A binder for the bacterial DUF985 domain-containing protein has to solve a mixed chemical problem. The site runs across a helix, several strands and their neighboring loops, with greasy isoleucines, prolines and phenylalanines lying among charged side chains of both signs. Covering the nonpolar patches means approaching those charges, and a charge that loses its water generally needs a partner in exchange.

The target sequence is MEITMTAAEIIETLGLIPHPKEGGFFRELYRSDESIDLSGTRYRGKRAFSTAIYFLLTPETFSAMHLLQSDEIFHLYLGGPVEMLNLYPDGSGKAVRIGFDLMSDERPQVVVPRGVWQGSRLANSAEYALMGTTVAPGFEYEDFSDGVRAELTAKYPRFAGMIDGLCLK

The starting binder, a helical miniprotein of 87 residues, is MKELIDYLRRVLDEFVSTGQHKRLFTEEEYREWDRAYKETIRLLKEGVDPEEIIEGLKGLDPGVYRLLAGSIAAKLEPMEIKARRRR

A model of the two together, with the target as the first chain:
């Protein structure tokens, strides 16, 4: 059965709110009630074993360039495609499409490794994209770094055009 | 107008009850958001145009702006579509 919902209906049904740091709309579905103290690693203090959110992009929003201390797995549920820019520590970068057209380079599941700058927006044809993302160890604010347009452009000049469209500041 | 206010209260409840406010905002950002939220509710009750309210929020912290103005905008579009269909 095919269900036609608008982005606004998805937001209301799933109780999504705007993401204040990244953009788009989100809701944390799951936070493990088990935690581990990771002091002495790249983390400070305790982290839940994992966390998961719904994440929605609309034409008026984008996921601003950011970096996490943990791997993030994206799962596309509805809509798309999503165009994602990944910028690697060695100075290289890659554009990735999250989508259902397996006969092209689209994949509905994409991993962004820790330490990789990531930003994304809908492809021009998309009305929305509803995704889930899982982060393990679980998400904490101090694991999140904002991308800054001038800094990323200086470090990754070949991607300046894409970076400009994916930065808030 | 009541529908928009009710939606904004649900956004507040979701942001606070899940602990996301402590996770995603500093204490200063939360206080700024709380003040802007209360002022937004007051202005909506006084009948101020929601789009004017959004414009007035643009000087705030970007995250505070997104949470509040983004919520208004996300609800406002469906309300306007419904109003057009009733005409």
């Amino acid at each position: 059965m095919e269900i036609t919902m608008t982005a606004a209906e998805i937001i209301e049904t799933l109780g999504l709110i705007p993401h204040p740091k990244e953009g788009g709309f989100f809701r944390e579905l799951y936070r493990s009630d088990e935690s581990i103290d990771l002091s002495g690693t790249r983390y400070r203090g305790k982290r839940a074993f994992s966390t998961a959110i719904y994440f929605l992009l609309t034409p008026e929003t984008f996921s601003a360039m950011h970096l996490l201390q943990s791997d993030e797995i994206f799962h596309l549920y509805l809509g798309g495609p999503v165009e994602m820019l990944n910028l690697y520590p060695d100075g290289s970068g890659k554009a990735v499409r999250i989508g259902f057209d397996l006969m092209s380079d689209e994949r509905p599941q994409v991993v962004v490794p820790r330490g990789v700058w990531q930003g994304s927006r809908l492809a021009n044809s998309a009305e929305y994209a509803l995704m889930g993302t899982t982060v393990a160890p679980g998400f904490e604010y101090e694991d999140f770094s904002d991308g800054v347009r001038a800094e990323l452009t200086a470090k990754y000049p070949r991607f300046a055009g894409m970076i400009d469209g994916l930065c808030l500041k | 107008m009541k529908e928009l206010i009710d939606y904004l209260r649900r956004v507040l409840d979701e942001f606070v009850s899940t602990g996301q406010h402590k996770r995603l905002f500093t204490e200063e950002e939360y206080r700024e958001w709380d003040r802007a939220y209360k002022e937004t509710i007051r202005l909506l009750k006084e009948g101020v145009d929601p789009e004017e309210i959004i414009e007035g929020l643009k000087g705030l912290d970007p995250g505070v702006y997104r949470l509040l103005a983004g919520s208004i905008a996300a609800k406002l579009e469906p309300m306007e579509i419904k109003a057009r269909r009733r005409r």

All structures and outcomes here are computed, and none has been checked by experiment.

In the starting model, binder Val11, Phe15 and Leu67 gather on target Ile17, while binder Leu24 rests against target His19, Pro20, Phe26 and Phe139. Salt bridges surround this nonpolar center, joining binder Arg10 and Lys75 to target Glu12, binder Glu14 to target Arg27, binder Arg23 to target Glu140, and binder Glu29 to target Lys21. Each design below is made from, and compared with, the best one so far, called the parent.

Predicted affinity after Ile53Val stands above that of the parent. This position in the binder's fourth helix has no lasting contact with the target, with or without the extra carbon of isoleucine. Elsewhere, binder Tyr7 picks up target Glu12 and binder Val11 picks up target Gly15, while binder Glu14 and Gln20 lose some packing. The effect may be indirect, since these contacts offer no clear explanation. Val53 is carried forward.

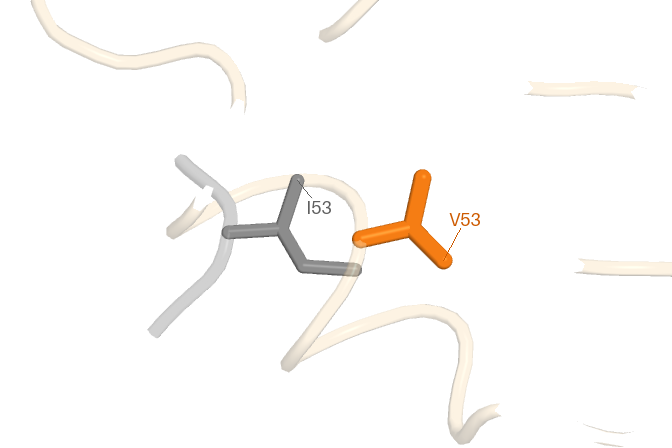
Ile53Val has no target residue near enough to draw; in the close-ups, the old side chain is gray, the new one orange and target residues blue. Each close-up shows one of several predicted models, with close polar atoms joined by dashes; the text counts only contacts that most of the models share.

The next replacement is Glu77Ile, and the predicted outcome for binding is no change. The glutamate, in the binder's fifth helix, only grazes target Ala8, whereas the isoleucine lies against target Glu60. Exchanging a marginal contact for a hydrocarbon beside an acid apparently offers little, and the parent keeps Glu77.

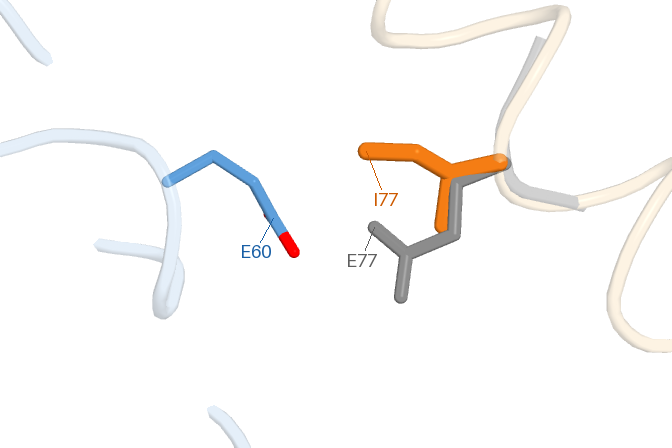
Glu77Ile beside target Glu60, with the old binder laid onto the new pose.

With Thr18Ser included, the binder is expected to outbind the parent. Neither residue at this first-helix position holds a steady contact with the target. Along the same helix, binder Tyr7 moves from target Glu12 to Ile11 and hydrogen bonds to the backbone of target Leu16, and binder Val11 trades target Gly15 for Pro18. Losing a methyl group may let the helix settle differently, though that is only an inference. Ser18 joins the parent.

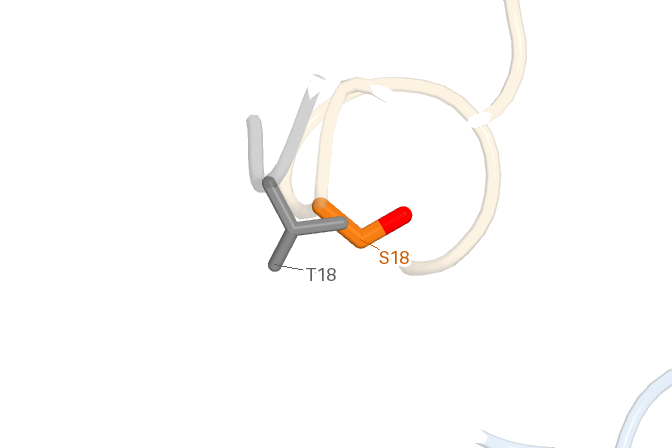
Thr18Ser, with no target residue close enough to be shown.

Modelled affinity after Arg23Asp falls far below that of the parent. From the binder's second helix, the arginine forms a salt bridge with target Glu140 and packs against target Phe139 and Arg31, despite sharing the latter's charge. Aspartate pairs with Arg31 instead, but loses that packing and brings a negative charge near target Glu28 and Glu140. The acids probably matter more here than the lone arginine, so the new salt bridge is a poor trade. Arg23 stays.

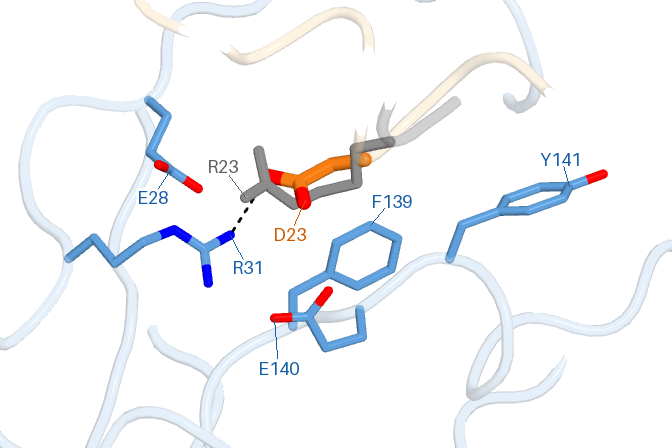
Arg23Asp among target Glu28, Arg31, Phe139, Glu140 and Tyr141.

Two replacements are made together, Arg23Ile and Lys75Arg, and the predicted result is a decline. Isoleucine still touches target Phe139 but cannot pair with Glu140. In the binder's fifth helix, Arg75 preserves the salt bridge that lysine made with target Glu12. The missing charge at position 23 is thus the likelier cause, although this design cannot separate the two. Neither is kept.

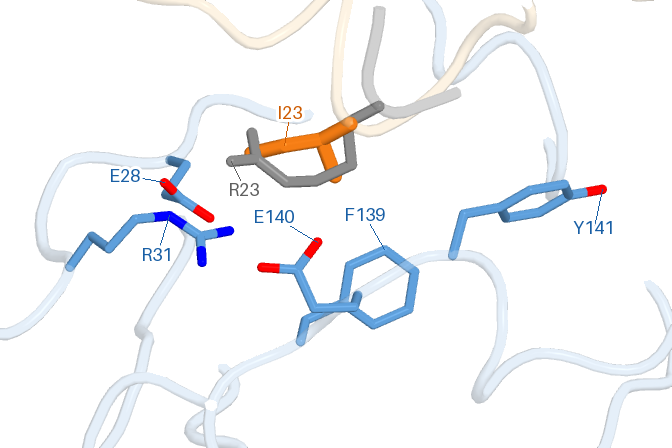
Arg23Ile with target Glu28, Arg31, Phe139, Glu140 and Tyr141.

Carrying Gln20Leu and Ala74Val, the binder is predicted to underperform the parent by a wide margin. Leucine in the second helix lies on target Phe26, as glutamine did. Valine in the fifth helix keeps alanine's contact with target Phe25 and adds target Ala8 and Ile11. Meanwhile, binder Val11, Phe15 and Arg23 lose their packing on target Pro18, Pro20 and Phe139, respectively. The branched valine might prop the surfaces apart, or the polar glutamine might be missed; the blame cannot be assigned, and both replacements are dropped.

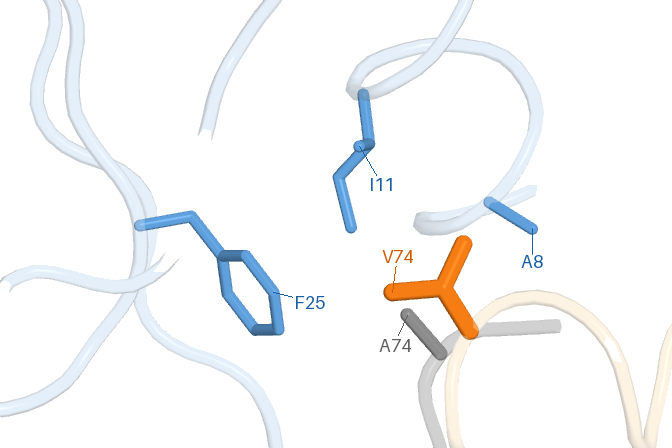
Ala74Val next to target Ala8, Ile11 and Phe25.

Computed affinity after Trp33Phe and Pro78Tyr stands above that of the parent. Position 33, in the binder's third helix, makes no steady target contact with either ring. Pro78 has none in the parent either, but tyrosine reaches from the fifth helix onto Ala8, Glu9 and Glu12 of the target helix. A ring can cover alanine and the hydrocarbon stems of glutamates, and removing proline restores a backbone hydrogen-bond donor to the binder helix. That makes Tyr78 a plausible source of the gain, though Phe33 may contribute. Both enter the parent.

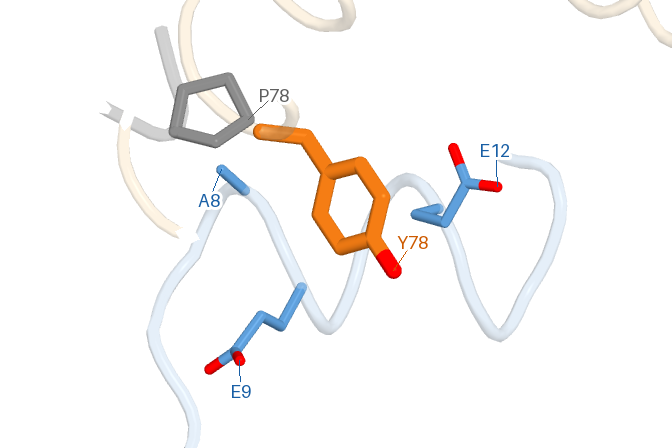
Pro78Tyr against target Ala8, Glu9 and Glu12, with the old binder superposed on the new pose.

The binder then receives Tyr7Gln, with no change in predicted binding. The tyrosine, in the first helix, rests on target Glu12, which the glutamine only brushes. The ring's contact has already shifted from one model to another, and it seems to contribute little. The parent retains Tyr7.

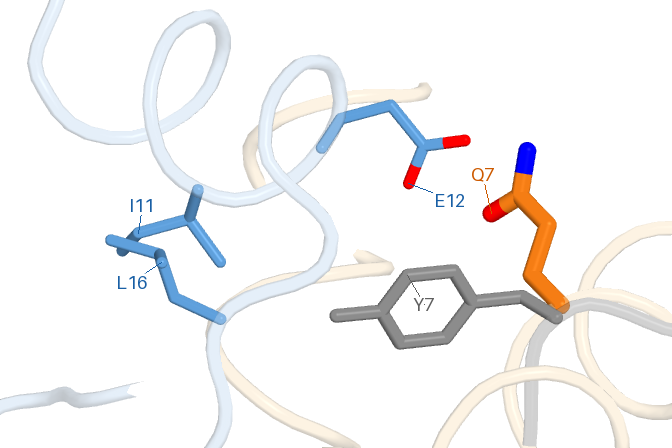
Tyr7Gln near target Ile11, Glu12 and Leu16.

As long as Glu29Asn is included, the binder is expected to fall far short of the parent. The glutamate in the third helix forms a salt bridge with Lys21 on a target loop. Asparagine is shorter and neutral, and with it the binder can no longer be placed reliably on the target. There are consequently no new contacts to interpret, but the result suggests that this charge pair helps fix the binder's position. Glu29 stays.

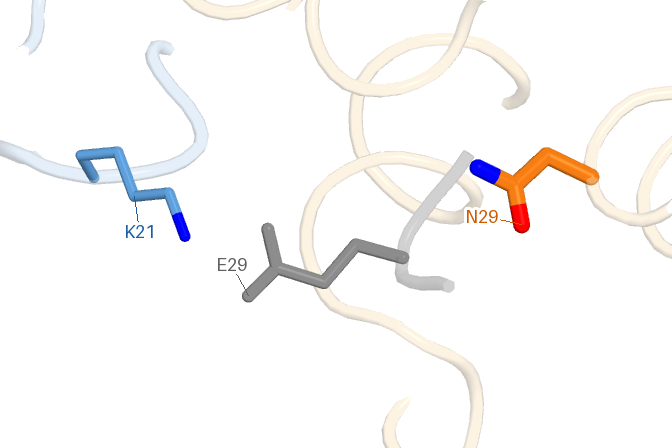
Glu29Asn and target Lys21, with the variant laid onto the earlier design's pose.

Predicted affinity after Glu77Trp is level with that of the parent. The binder's glutamate now lies against target Ala8, and tryptophan extends that contact to target Ala7. With an acid, an aliphatic side chain and a large ring all faring alike, position 77 appears to be a permissive edge of the interface. The replacement is not adopted.

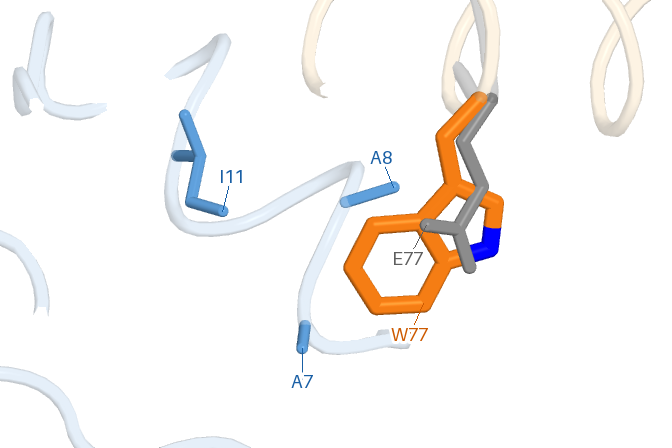
Glu77Trp beside target Ala7, Ala8 and Ile11.

Another design introduces Arg85Gln, and modelled binding is unchanged. Near the end of the binder's fifth helix, the arginine hydrogen bonds to the backbone of target Thr4 and pairs with target Glu9. Glutamine scarcely reaches Glu9, but binder Lys82 now packs against that acid and forms its own salt bridge. A neighbor taking over may explain why the loss costs so little. Arg85 remains in the parent.

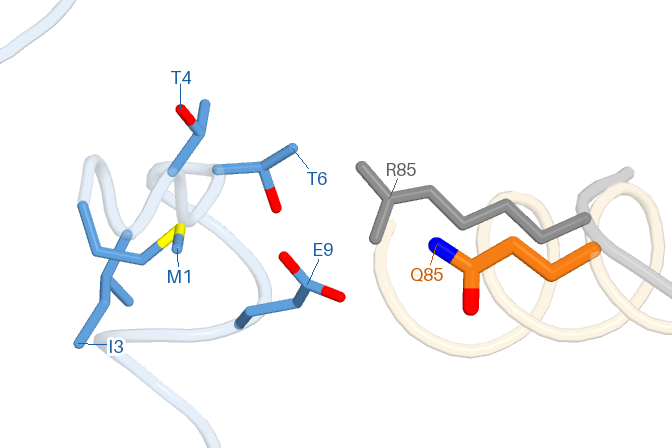
Arg85Gln near target Met1, Ile3, Thr4, Thr6 and Glu9.

With Ser71Thr and Arg87Lys, the binder is predicted to track the parent closely. Serine in the fifth helix just skims target Pro18, and threonine's additional methyl group yields only faint contact with target Ile17 and Pro18. Position 87, at the binder's tail, has no settled partner as either base. These conservative replacements leave the interface much as it was, and neither is retained.

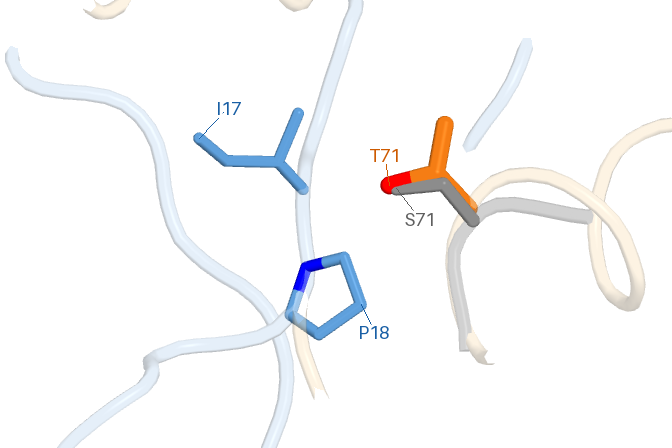
Ser71Thr alongside target Ile17 and Pro18.

Expected affinity after Glu29Tyr and Arg85Tyr stands far below that of the parent. The replacements remove the charges that paired with target Lys21 and Glu9, and the model finds no dependable arrangement for the complex. Since Glu29Asn alone has a similar effect while Arg85Gln is tolerated, position 29 is the stronger suspect. A tyrosine at 85 could still do harm of its own. Both are discarded.

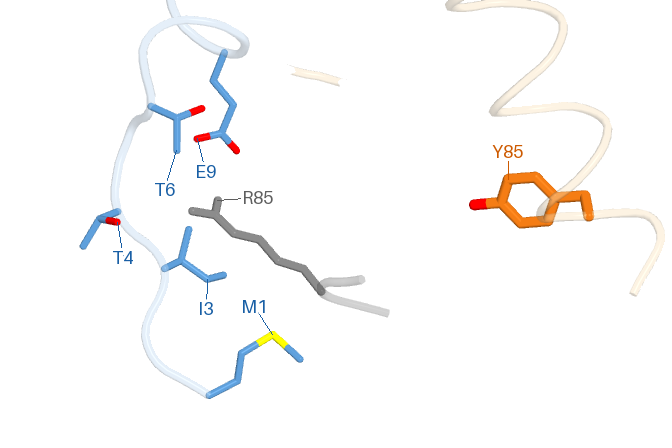
Arg85Tyr near target Thr4, Thr6 and Glu9, with the variant superposed on the earlier design's pose.

The binder is next given Leu67Tyr, and the predicted outcome is a steep decline. This fifth-helix leucine sits on target Ile17 in the nonpolar center. Tyrosine touches the same residue, but binder Gln20 shifts its packing from target Glu28 to Phe26, and binder Tyr7 leaves target Glu12. The longer, rigid side chain and its hydroxyl probably fit poorly in a space that suits leucine. Keeping a contact need not mean keeping its quality, and Leu67 stays.

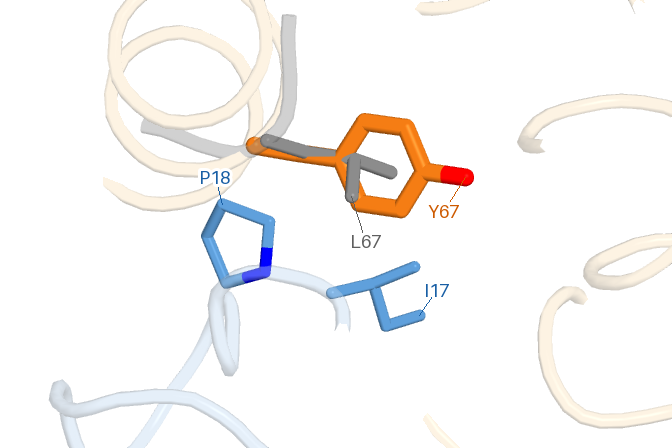
Leu67Tyr against target Ile17 and Pro18.

With Tyr7His in place, the binder is expected to match the parent. Histidine's smaller ring makes only glancing contact with target Glu12, where tyrosine packs against it. This agrees with the glutamine design and again suggests that the packing is dispensable. The parent is unchanged.

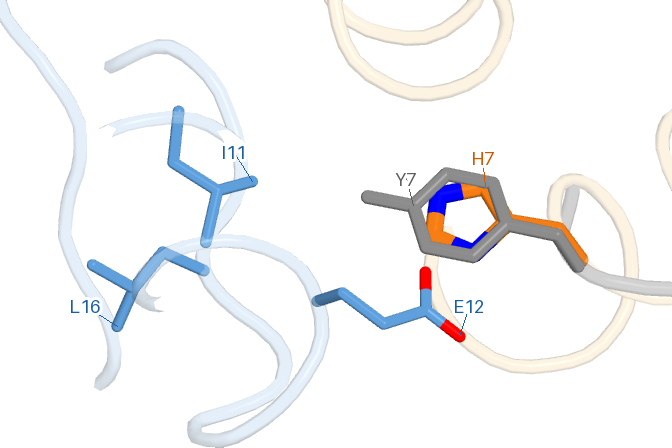
Tyr7His with target Ile11, Glu12 and Leu16.

Computed affinity after Arg23Trp stands below that of the parent. Tryptophan spreads over target Arg31, Phe139 and Glu140, and its backbone hydrogen bonds to that of target Tyr141. However, the salt bridge to Glu140 is gone, as is the hydrogen bond from binder Gln20 to target Glu28. Aspartate, isoleucine and tryptophan all give up the positive charge at position 23, and extra packing does not seem to repay it. Arg23 is kept.

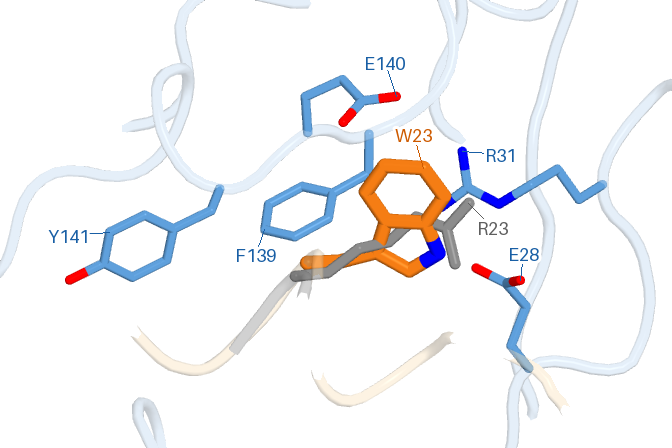
Arg23Trp amid target Glu28, Arg31, Phe139, Glu140 and Tyr141.

A further replacement, Tyr78Phe, brings no change in predicted binding. The binder's phenylalanine covers target Ala8, Glu9 and Glu12 just as the tyrosine does. Only the hydroxyl differs, so whatever this side chain contributes probably comes from its ring. The parent keeps Tyr78.

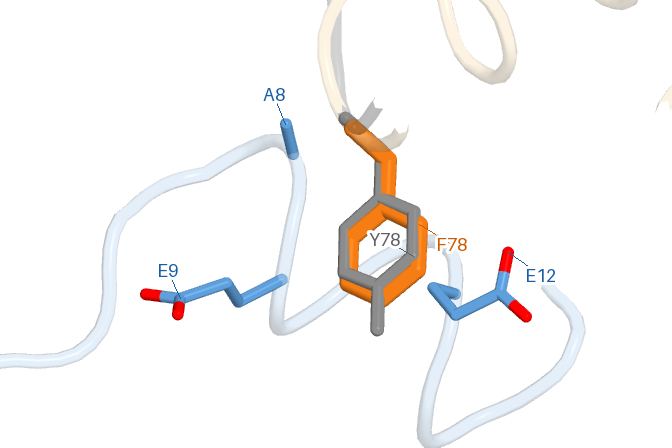
Tyr78Phe on target Ala8, Glu9 and Glu12.

Bearing Ile81Thr, the binder is predicted to stay close to the parent. The isoleucine, late in the fifth helix, leans on target Thr6, whereas threonine leans on target Glu9. One peripheral contact is exchanged for another, apparently with no need for a strongly hydrophobic side chain. Ile81 is retained.

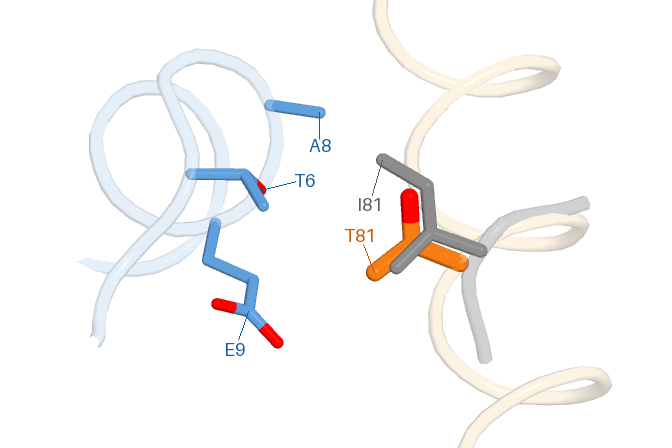
Ile81Thr near target Thr6, Ala8 and Glu9.

The best design overall carries Ile53Val, Thr18Ser, Trp33Phe and Pro78Tyr. It is predicted to bind far better than the starting binder, and its interface is modelled with confidence.

Its sequence is MKELIDYLRRVLDEFVSSGQHKRLFTEEEYREFDRAYKETIRLLKEGVDPEEVIEGLKGLDPGVYRLLAGSIAAKLEYMEIKARRRR

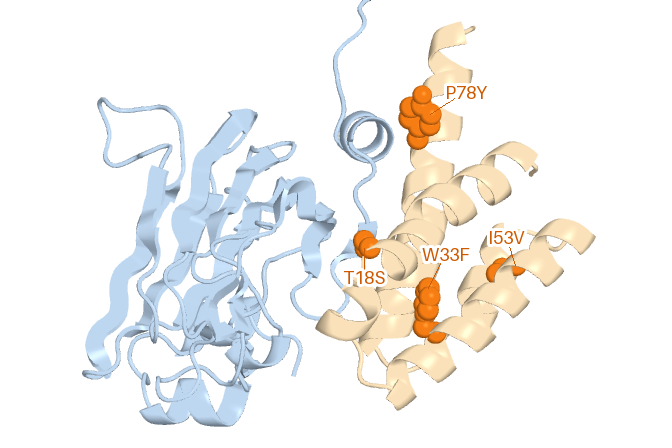
The whole final complex, with the target pale blue, the binder pale orange and side chains that differ from the start as orange spheres.

For this target, the predictions favor a closely fitted nonpolar center held between well-placed charges. On the binder, that means glutamate at 29 for target Lys21, arginine at 23 for target Glu140, and leucine at 67 on target Ile17. An aromatic ring at 78, tyrosine or phenylalanine, suits the target helix at Ala8, Glu9 and Glu12, though its gain was seen only together with Phe33. Binder Val11, Phe15, Leu24 and Phe25 complete the modelled center, and binder Arg10, Glu14 and Lys75 supply further salt bridges, but none was varied alone.

Away from the interface, the predictions prefer the slightly smaller Val53 and Ser18, while binder positions 7, 71, 77, 81, 85 and 87 accept at least some replacements without benefit. They weigh against removing the acid at 29, removing or reversing the charge at 23, putting tyrosine at 67, and combining Leu20 with Val74. Extra nonpolar contact is not enough in these models when it costs the central fit or the charge pairs with target Lys21 and Glu140.